The binder covers a largely hydrophobic surface on a helix-turn-helix domain-containing protein from Halobacteria. Aromatic and aliphatic side chains from the target's helices make up much of this patch, and the adjoining loops add charged residues and exposed backbone. The binder, a 74-residue minibinder, lays two helices across it.

Target sequence: MSQTDESQSSDADSTEKASETVHREYLLDVRIVAVRDGDAETRYRFEAPHHVGAVFEDPELAELYADVYFDVNGFDEAGTGDRGVPPEIIQAGRDTLAAYFLTRPGIDTDWVASFFGVKRERIETYVEWVRQRGTEIRAGARDAGLE

Starting design: GYRLVLDVDVEDLENPYYLFMLFYKEMAQRPLAKLDPEKTSDKGVRRLEELLQEFFETIALMGGFTVRARIERV

A model of the two together, with the target as the first chain:
Amino acid sequence: MSQTDESQSSDADSTEKASETVHREYLLDVRIVAVRDGDAETRYRFEAPHHVGAVFEDPELAELYADVYFDVNGFDEAGTGDRGVPPEIIQAGRDTLAAYFLTRPGIDTDWVASFFGVKRERIETYVEWVRQRGTEIRAGARDAGLE
Amino acid sequence: GYRLVLDVDVEDLENPYYLFMLFYKEMAQRPLAKLDPEKTSDKGVRRLEELLQEFFETIALMGGFTVRARIERV
């Protein structure tokens, strides 16, 4: 057998196409796709209707981004660009805004804590609240028959 | 440290979104004042400036006015 890695070669839509696998499947056409391009670090792309798709190096940040998305019942990149702060986030509580800021490139917990004038433990609590609400929203949607 | 400068074009100074913007401007000063210029790259500062521009621009759009955000070294 001369083709020992046929699973990699079967996806030949482009000359340089990266290997893509689903990292996490959510509801309502939302998912996170792991993207591998040779020896480069794995990156994680958030996918949702009408999104260009924010890309993360840390899968936990991609998952937090998804939790924020569900927490506010979705947001659209078109009105604010792919790097903006959607109005839905700004109009949400400070815990949601804090979580969203943490998903922005170059922003860490210390920055967000300073922004809100709180200790980093408080920011970690905000993140846990957003993660929990995202989980509960998806569980409720699943119980209601949404997919 | 760094300082945030907002150039705002608003007609009604009692516009609630303008007051909301001023509240968040003061909050954004806190982390900027703490940034160490020797440990912060120019590219990192420009990315933060872009985030704050988008953040304040969204508030301004909600209030029907315009804003430009810049970060300056102090």

Every structure and every effect on binding described here comes from computation rather than experiment. Each mutant changes one binder residue in the best design so far and is compared with that design.

P31V replaces a proline in the binder's first helix that rests against the target's Trp111, Ser114 and Phe115. In simulations of the complex, this mutant is predicted to bind far less favorably than the starting design. It has no reliable placement on the target, so its contacts are unknown. The compact proline ring may fit this spot in a way that a branched side chain cannot.

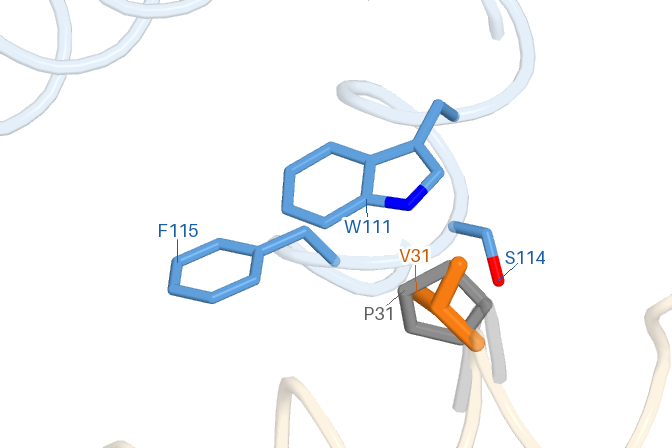
P31V laid onto the earlier design's pose, with the old side chain in gray, the new one in orange and the target's Trp111, Ser114 and Phe115 in blue. Throughout, dashed lines are the polar contacts of just the one model drawn; only those that persist from model to model count as bonds in the text.

L52A shortens a second-helix leucine that has no steady contact with the target in the starting design. The mutant's predicted grip is far looser, and its position is uncertain. No lost contact explains this, though the leucine may support the packing of nearby binder residues.

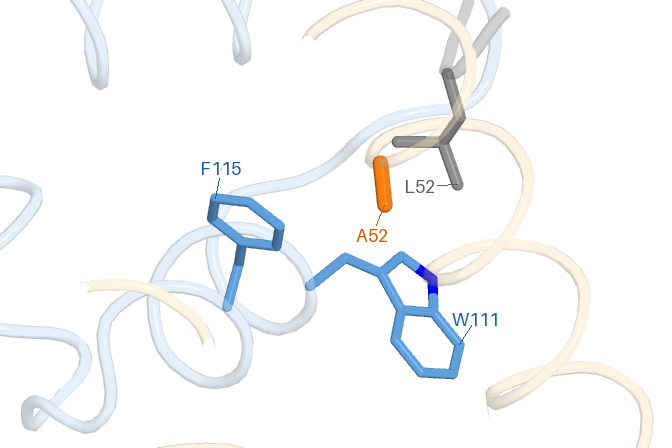
L52A, shown with the target's Trp111 and Phe115.

A28E puts glutamate in place of a first-helix alanine that lies against the target's Phe115. With A28E, the binder is expected to bind much less tightly. No dependable complex emerges, plausibly because a longer, charged side chain is hard to bury against an aromatic ring.

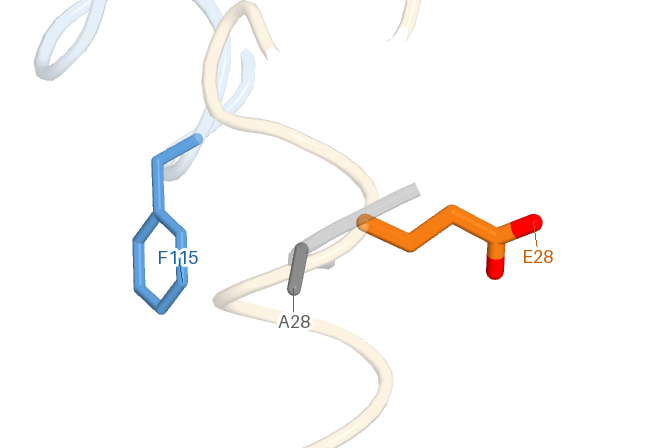
A28E laid onto the earlier design's pose, beside the target's Phe115.

L51M changes a second-helix leucine that touches the target's Phe101, Arg104 and Ile107. This mutant is predicted to bind less strongly. Methionine keeps the target's Phe101 and Ile107 but trades Arg104 for Trp111. Its flexible chain may fill the original space less snugly.

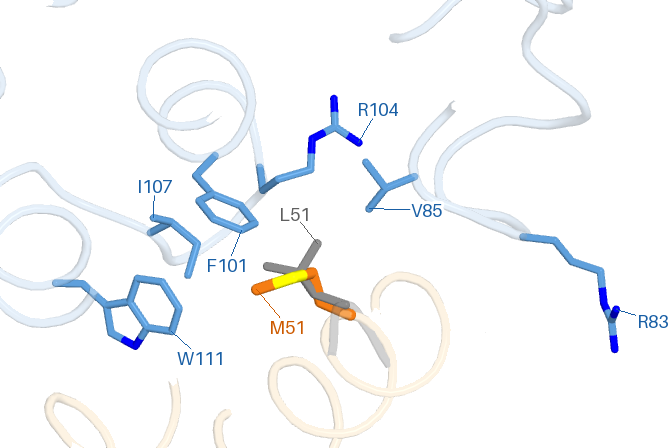
L51M among the target's Phe101, Arg104, Ile107 and Trp111.

M62E introduces a charge in the second helix, where the binder's methionine meets the target's Pro87 and Gln91. In the simulated complex, predicted binding is far less favorable than for the best design so far. The mutant cannot be placed with confidence. A carboxylate is probably a poor substitute for a nonpolar chain over the proline ring.

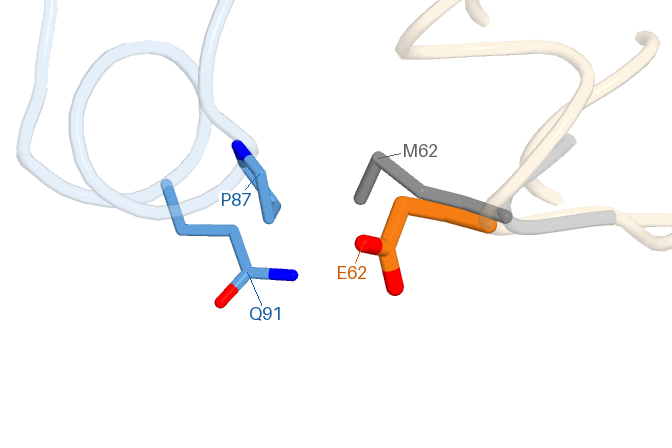
M62E beside the target's Pro87 and Gln91.

L51F brings an aromatic ring to the leucine site that contacts the target's Phe101, Arg104 and Ile107. The modelled grip is about the same as before, and leucine stays. Phenylalanine keeps those partners and adds the target's Gly84 and Val85, but the binder's Phe55 loses the target's Leu97. The gain and the loss may cancel.

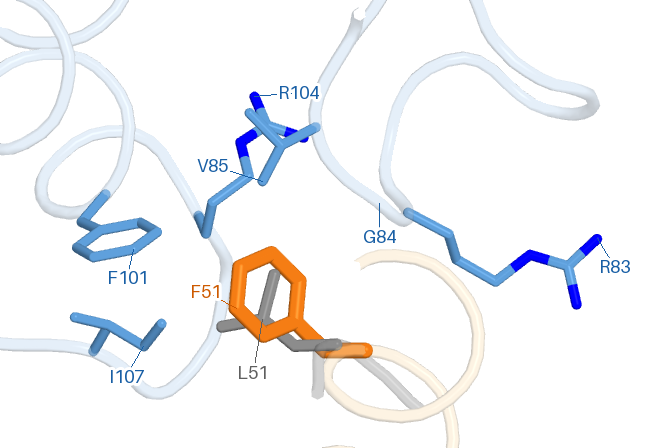
L51F with the target's Gly84, Val85, Phe101, Arg104 and Ile107.

L48I moves the branch point of a second-helix leucine that leans on the target's Trp111. With L48I, the binder is expected to bind more tightly, and the mutation is carried forward. Isoleucine still meets Trp111, while the binder's Lys34 gains a hydrogen bond to the target's Ser114. The altered shape may let the first helix settle closer.

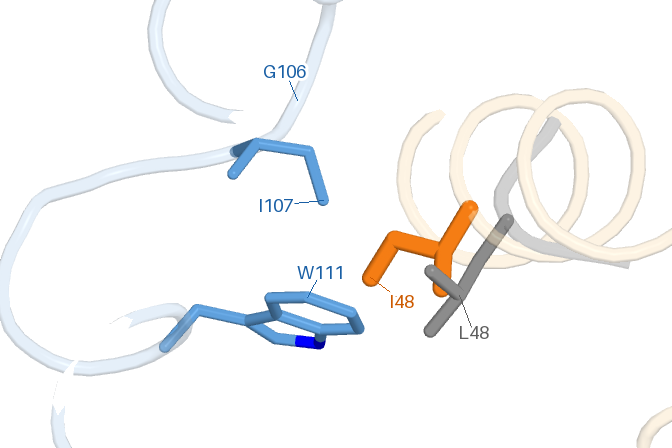
L48I with the target's Gly106, Ile107 and Trp111.

F55M removes a second-helix ring that sits among the target's Val85, Ile90, Leu97 and Phe101. As computed, this mutant probably binds far less strongly than the L48I design. Methionine keeps all of these but Leu97, and the binder's Lys34 stops packing against the target's Ser114. The slimmer chain likely leaves this hydrophobic pocket underfilled.

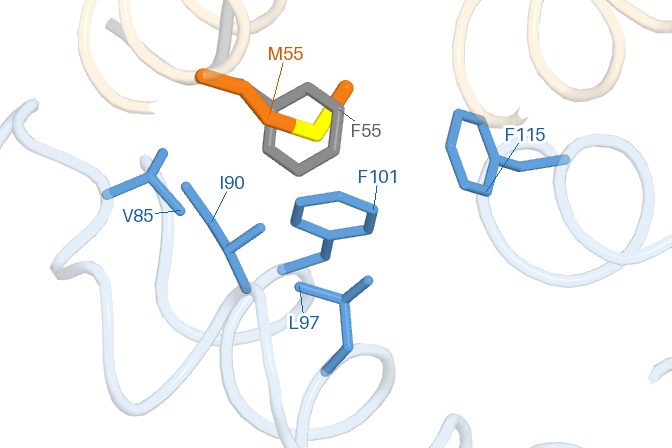
F55M among the target's Val85, Ile90, Leu97 and Phe101.

L51I swaps the leucine against the target's Phe101, Arg104 and Ile107 for its isomer. In simulations, the mutant is predicted to bind far less favorably than the best design so far, and no trustworthy arrangement is found. Leucine, phenylalanine and methionine are all unbranched at the beta carbon, so branching next to the backbone may be what this position tolerates least.

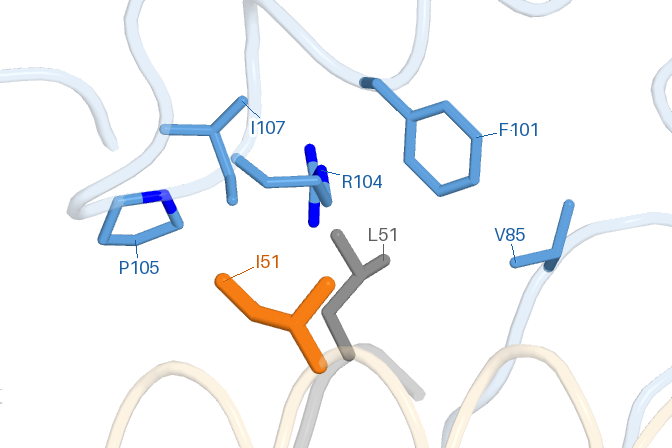
L51I with the target's Phe101, Arg104 and Ile107.

M27V shortens a first-helix methionine that lies across the target's Phe115 and Phe116. The predicted grip is much looser than before. The binding geometry is unresolved, but valine probably lacks the reach to cover both rings, and it is also less suited to a helix.

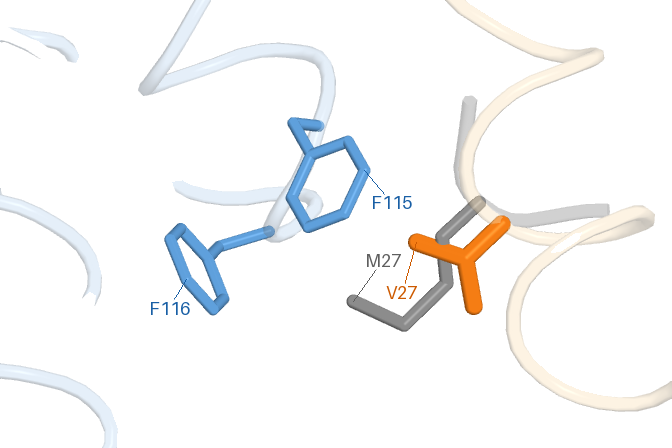
M27V beside the target's Phe115 and Phe116.

F20M replaces a first-helix phenylalanine in contact with the target's Ile90. With F20M, tighter binding is expected, and the mutation joins L48I. Methionine only grazes Ile90, while the binder's Arg30 and Glu54 pick up the target's Gly117 and Arg83, respectively. Its own contacts do not explain the gain; removing the ring may let the rest of the interface seat better.

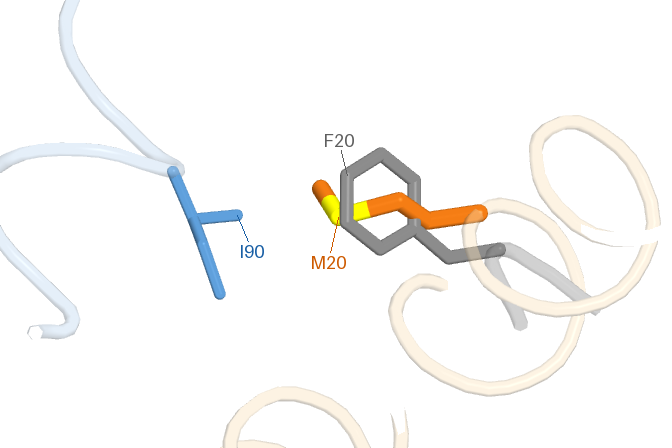
F20M near the target's Ile90.

L52A is now made in the L48I/F20M design, where the binder's Leu52 touches the target's Trp111. This mutant is predicted to bind much less strongly, and it has no well-defined place on the target. Since alanine also fares badly in the starting design, where that contact is not steady, the leucine's bulk likely has a structural role as well.

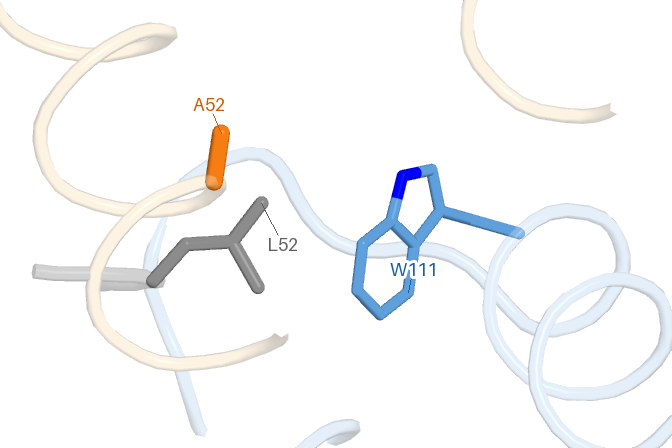
L52A near the target's Trp111.

A28G removes the methyl group that the binder presses against the target's Phe115. In simulations, the mutant is predicted to bind less favorably than the best design so far. Glycine hardly reaches the ring, although the binder's Arg30 gains a hydrogen bond to the backbone of the target's Phe116. Taken with A28E, this suggests a site for a small, nonpolar, helix-favoring residue.

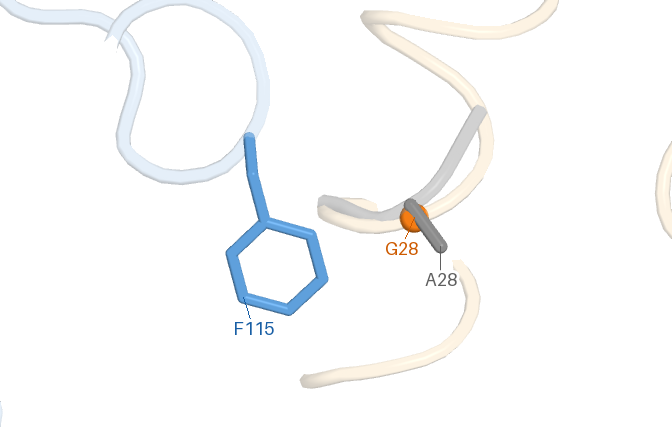
A28G beside the target's Phe115.

F55I puts a branched aliphatic chain where the binder's ring meets the target's Val85, Ile90, Leu97 and Phe101. The computed grip is far looser. Leu97 again drops out, and the binder's Arg30 leaves the target's Gly117. The binder's Tyr24 gains a hydrogen bond to the target's Ile90 backbone, and its Glu54 a salt bridge with the target's Arg83, but these polar links apparently cannot replace the ring.

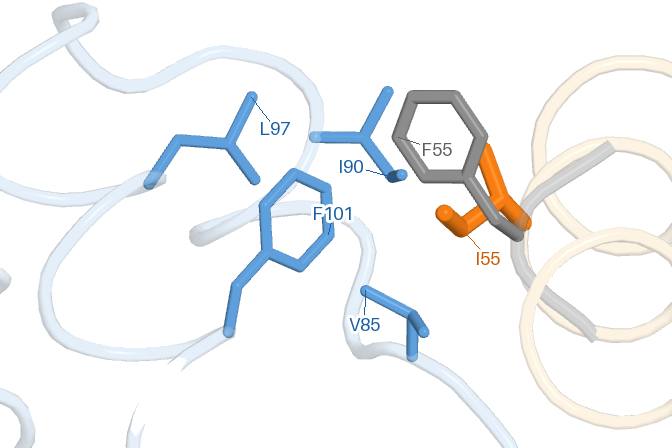
F55I among the target's Val85, Ile90, Leu97 and Phe101.

P31T brings a hydroxyl group to the proline site against the target's Trp111, Ser114 and Phe115. With P31T, the binder is expected to bind far less tightly. Threonine forms hydrogen bonds to Ser114 and to the backbone of Ser114 and Phe115, but no longer packs against Phe115. The binder's Arg30 also loses its hydrogen bond to the target's Phe115 backbone and its contacts with Ser114 and Gly117. The new bonds seem to displace a better arrangement.

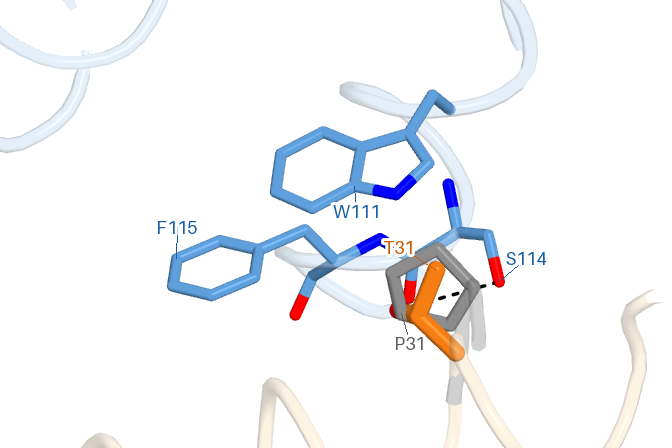
P31T with the target's Trp111, Ser114 and Phe115.

F55V places a still smaller side chain in the pocket where phenylalanine touches the target's Val85, Ile90, Leu97 and Phe101. This mutant is expected to bind less strongly. Valine reaches only Val85 and Phe101, while the binder's Tyr24 and Ile59 lose the target's Phe115 and Ile90, respectively. Underfilling is again the likely cause, though the contacts do not explain why valine costs less than isoleucine.

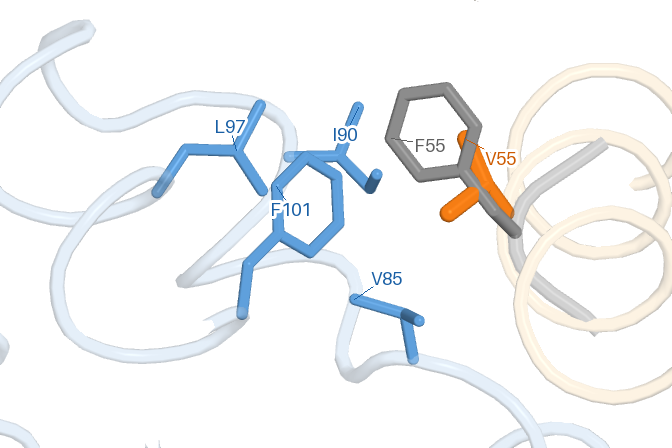
F55V among the target's Val85, Ile90, Leu97 and Phe101.

L52K substitutes lysine for the binder leucine next to the target's Trp111. In simulations of the complex, computed binding is far less favorable, and the mutant's placement is unreliable. Lysine offers length but carries a charge, so together with the alanine results it suggests that this position needs nonpolar bulk.

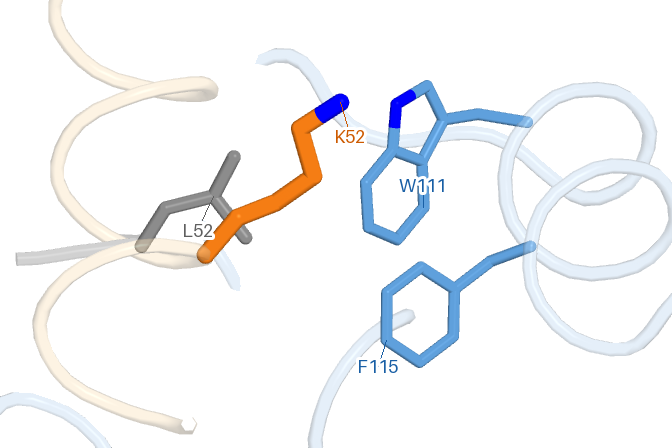
L52K with the target's Trp111 and Phe115.

G44R adds a long, positive side chain at a second-helix glycine with no steady target contact. The predicted grip is tighter than before, and the mutation is kept alongside L48I/F20M. Arginine forms a salt bridge with the target's Asp108 and lies against its Gly106, hydrogen bonding to that residue's backbone. This hold on the loop likely outweighs the contacts that the binder's Arg30 and Glu54 lose with the target's Gly117 and Arg83.

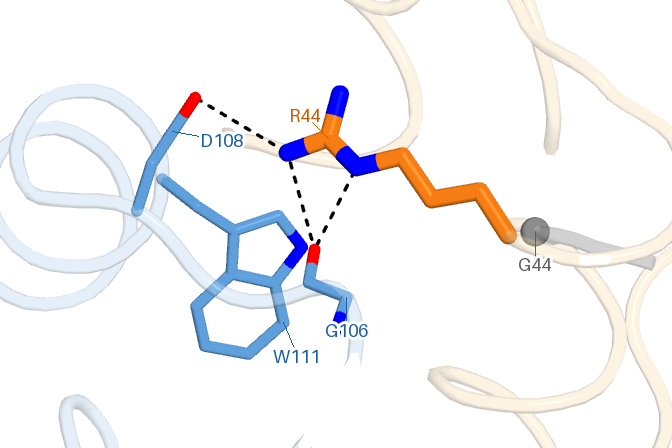
G44R with the target's Gly106, Asp108 and Trp111.

P31T is made in the L48I/F20M/G44R design, whose proline still rests on the target's Trp111, Ser114 and Phe115. This mutant is predicted to bind less strongly. Threonine keeps Trp111 and Ser114 but exchanges packing on Phe115 for a hydrogen bond to its backbone, and the binder's Arg30 loses its own bond there. The penalty is milder than in the earlier background, perhaps because Arg30 gives up less.

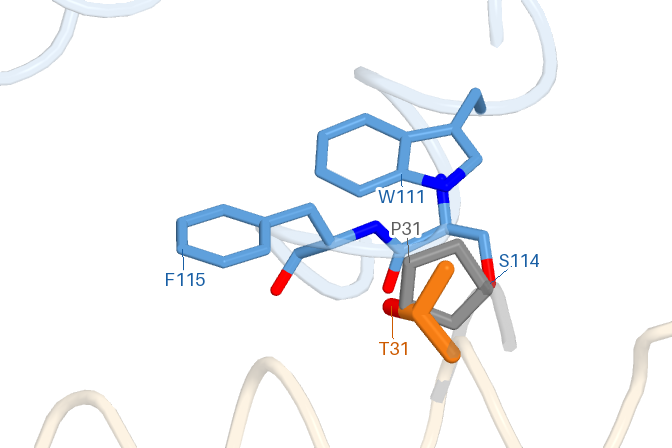
P31T beside the target's Trp111, Ser114 and Phe115.

The best design overall is F20M/G44R/L48I, which is predicted to bind far more favorably than the starting design and has a confidently modelled interface.

Final design: GYRLVLDVDVEDLENPYYLMMLFYKEMAQRPLAKLDPEKTSDKRVRRIEELLQEFFETIALMGGFTVRARIERV

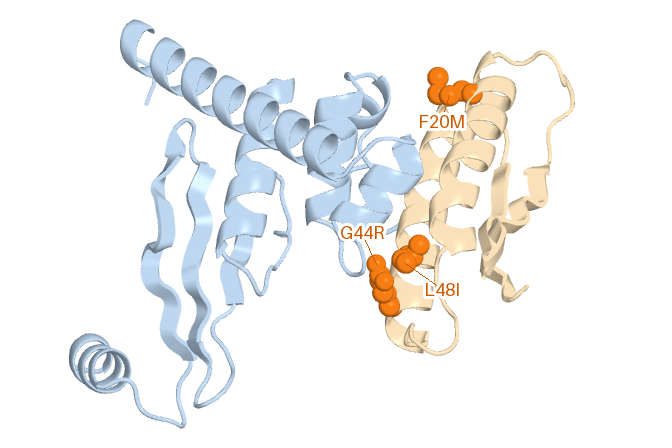
The whole final complex, with the target in pale blue, the binder in pale orange and the side chains that differ from the start as orange spheres.

The predictions favor a binder with closely fitted hydrophobic side chains on both helices. On the second, Phe55 fills the target's Val85, Ile90, Leu97 and Phe101 pocket better than any smaller replacement tried. Binder position 51 takes leucine or phenylalanine, Ile48 and Leu52 meet the target's Trp111, and Met62 covers the target's Pro87. On the first helix, the long Met27, small Ala28 and compact Pro31 gather around the target's Phe115, while position 20 does better with methionine than phenylalanine despite little direct contact.

Charge is favored where it has a partner, as with the binder's Arg44 and the target's Asp108. The predictions argue against glutamate at binder positions 28 and 62, lysine or alanine at 52, glycine at 28, and beta-branched residues at 27, 31, 51 and 55. They also disfavor hydrogen bonds gained at the expense of hydrophobic packing.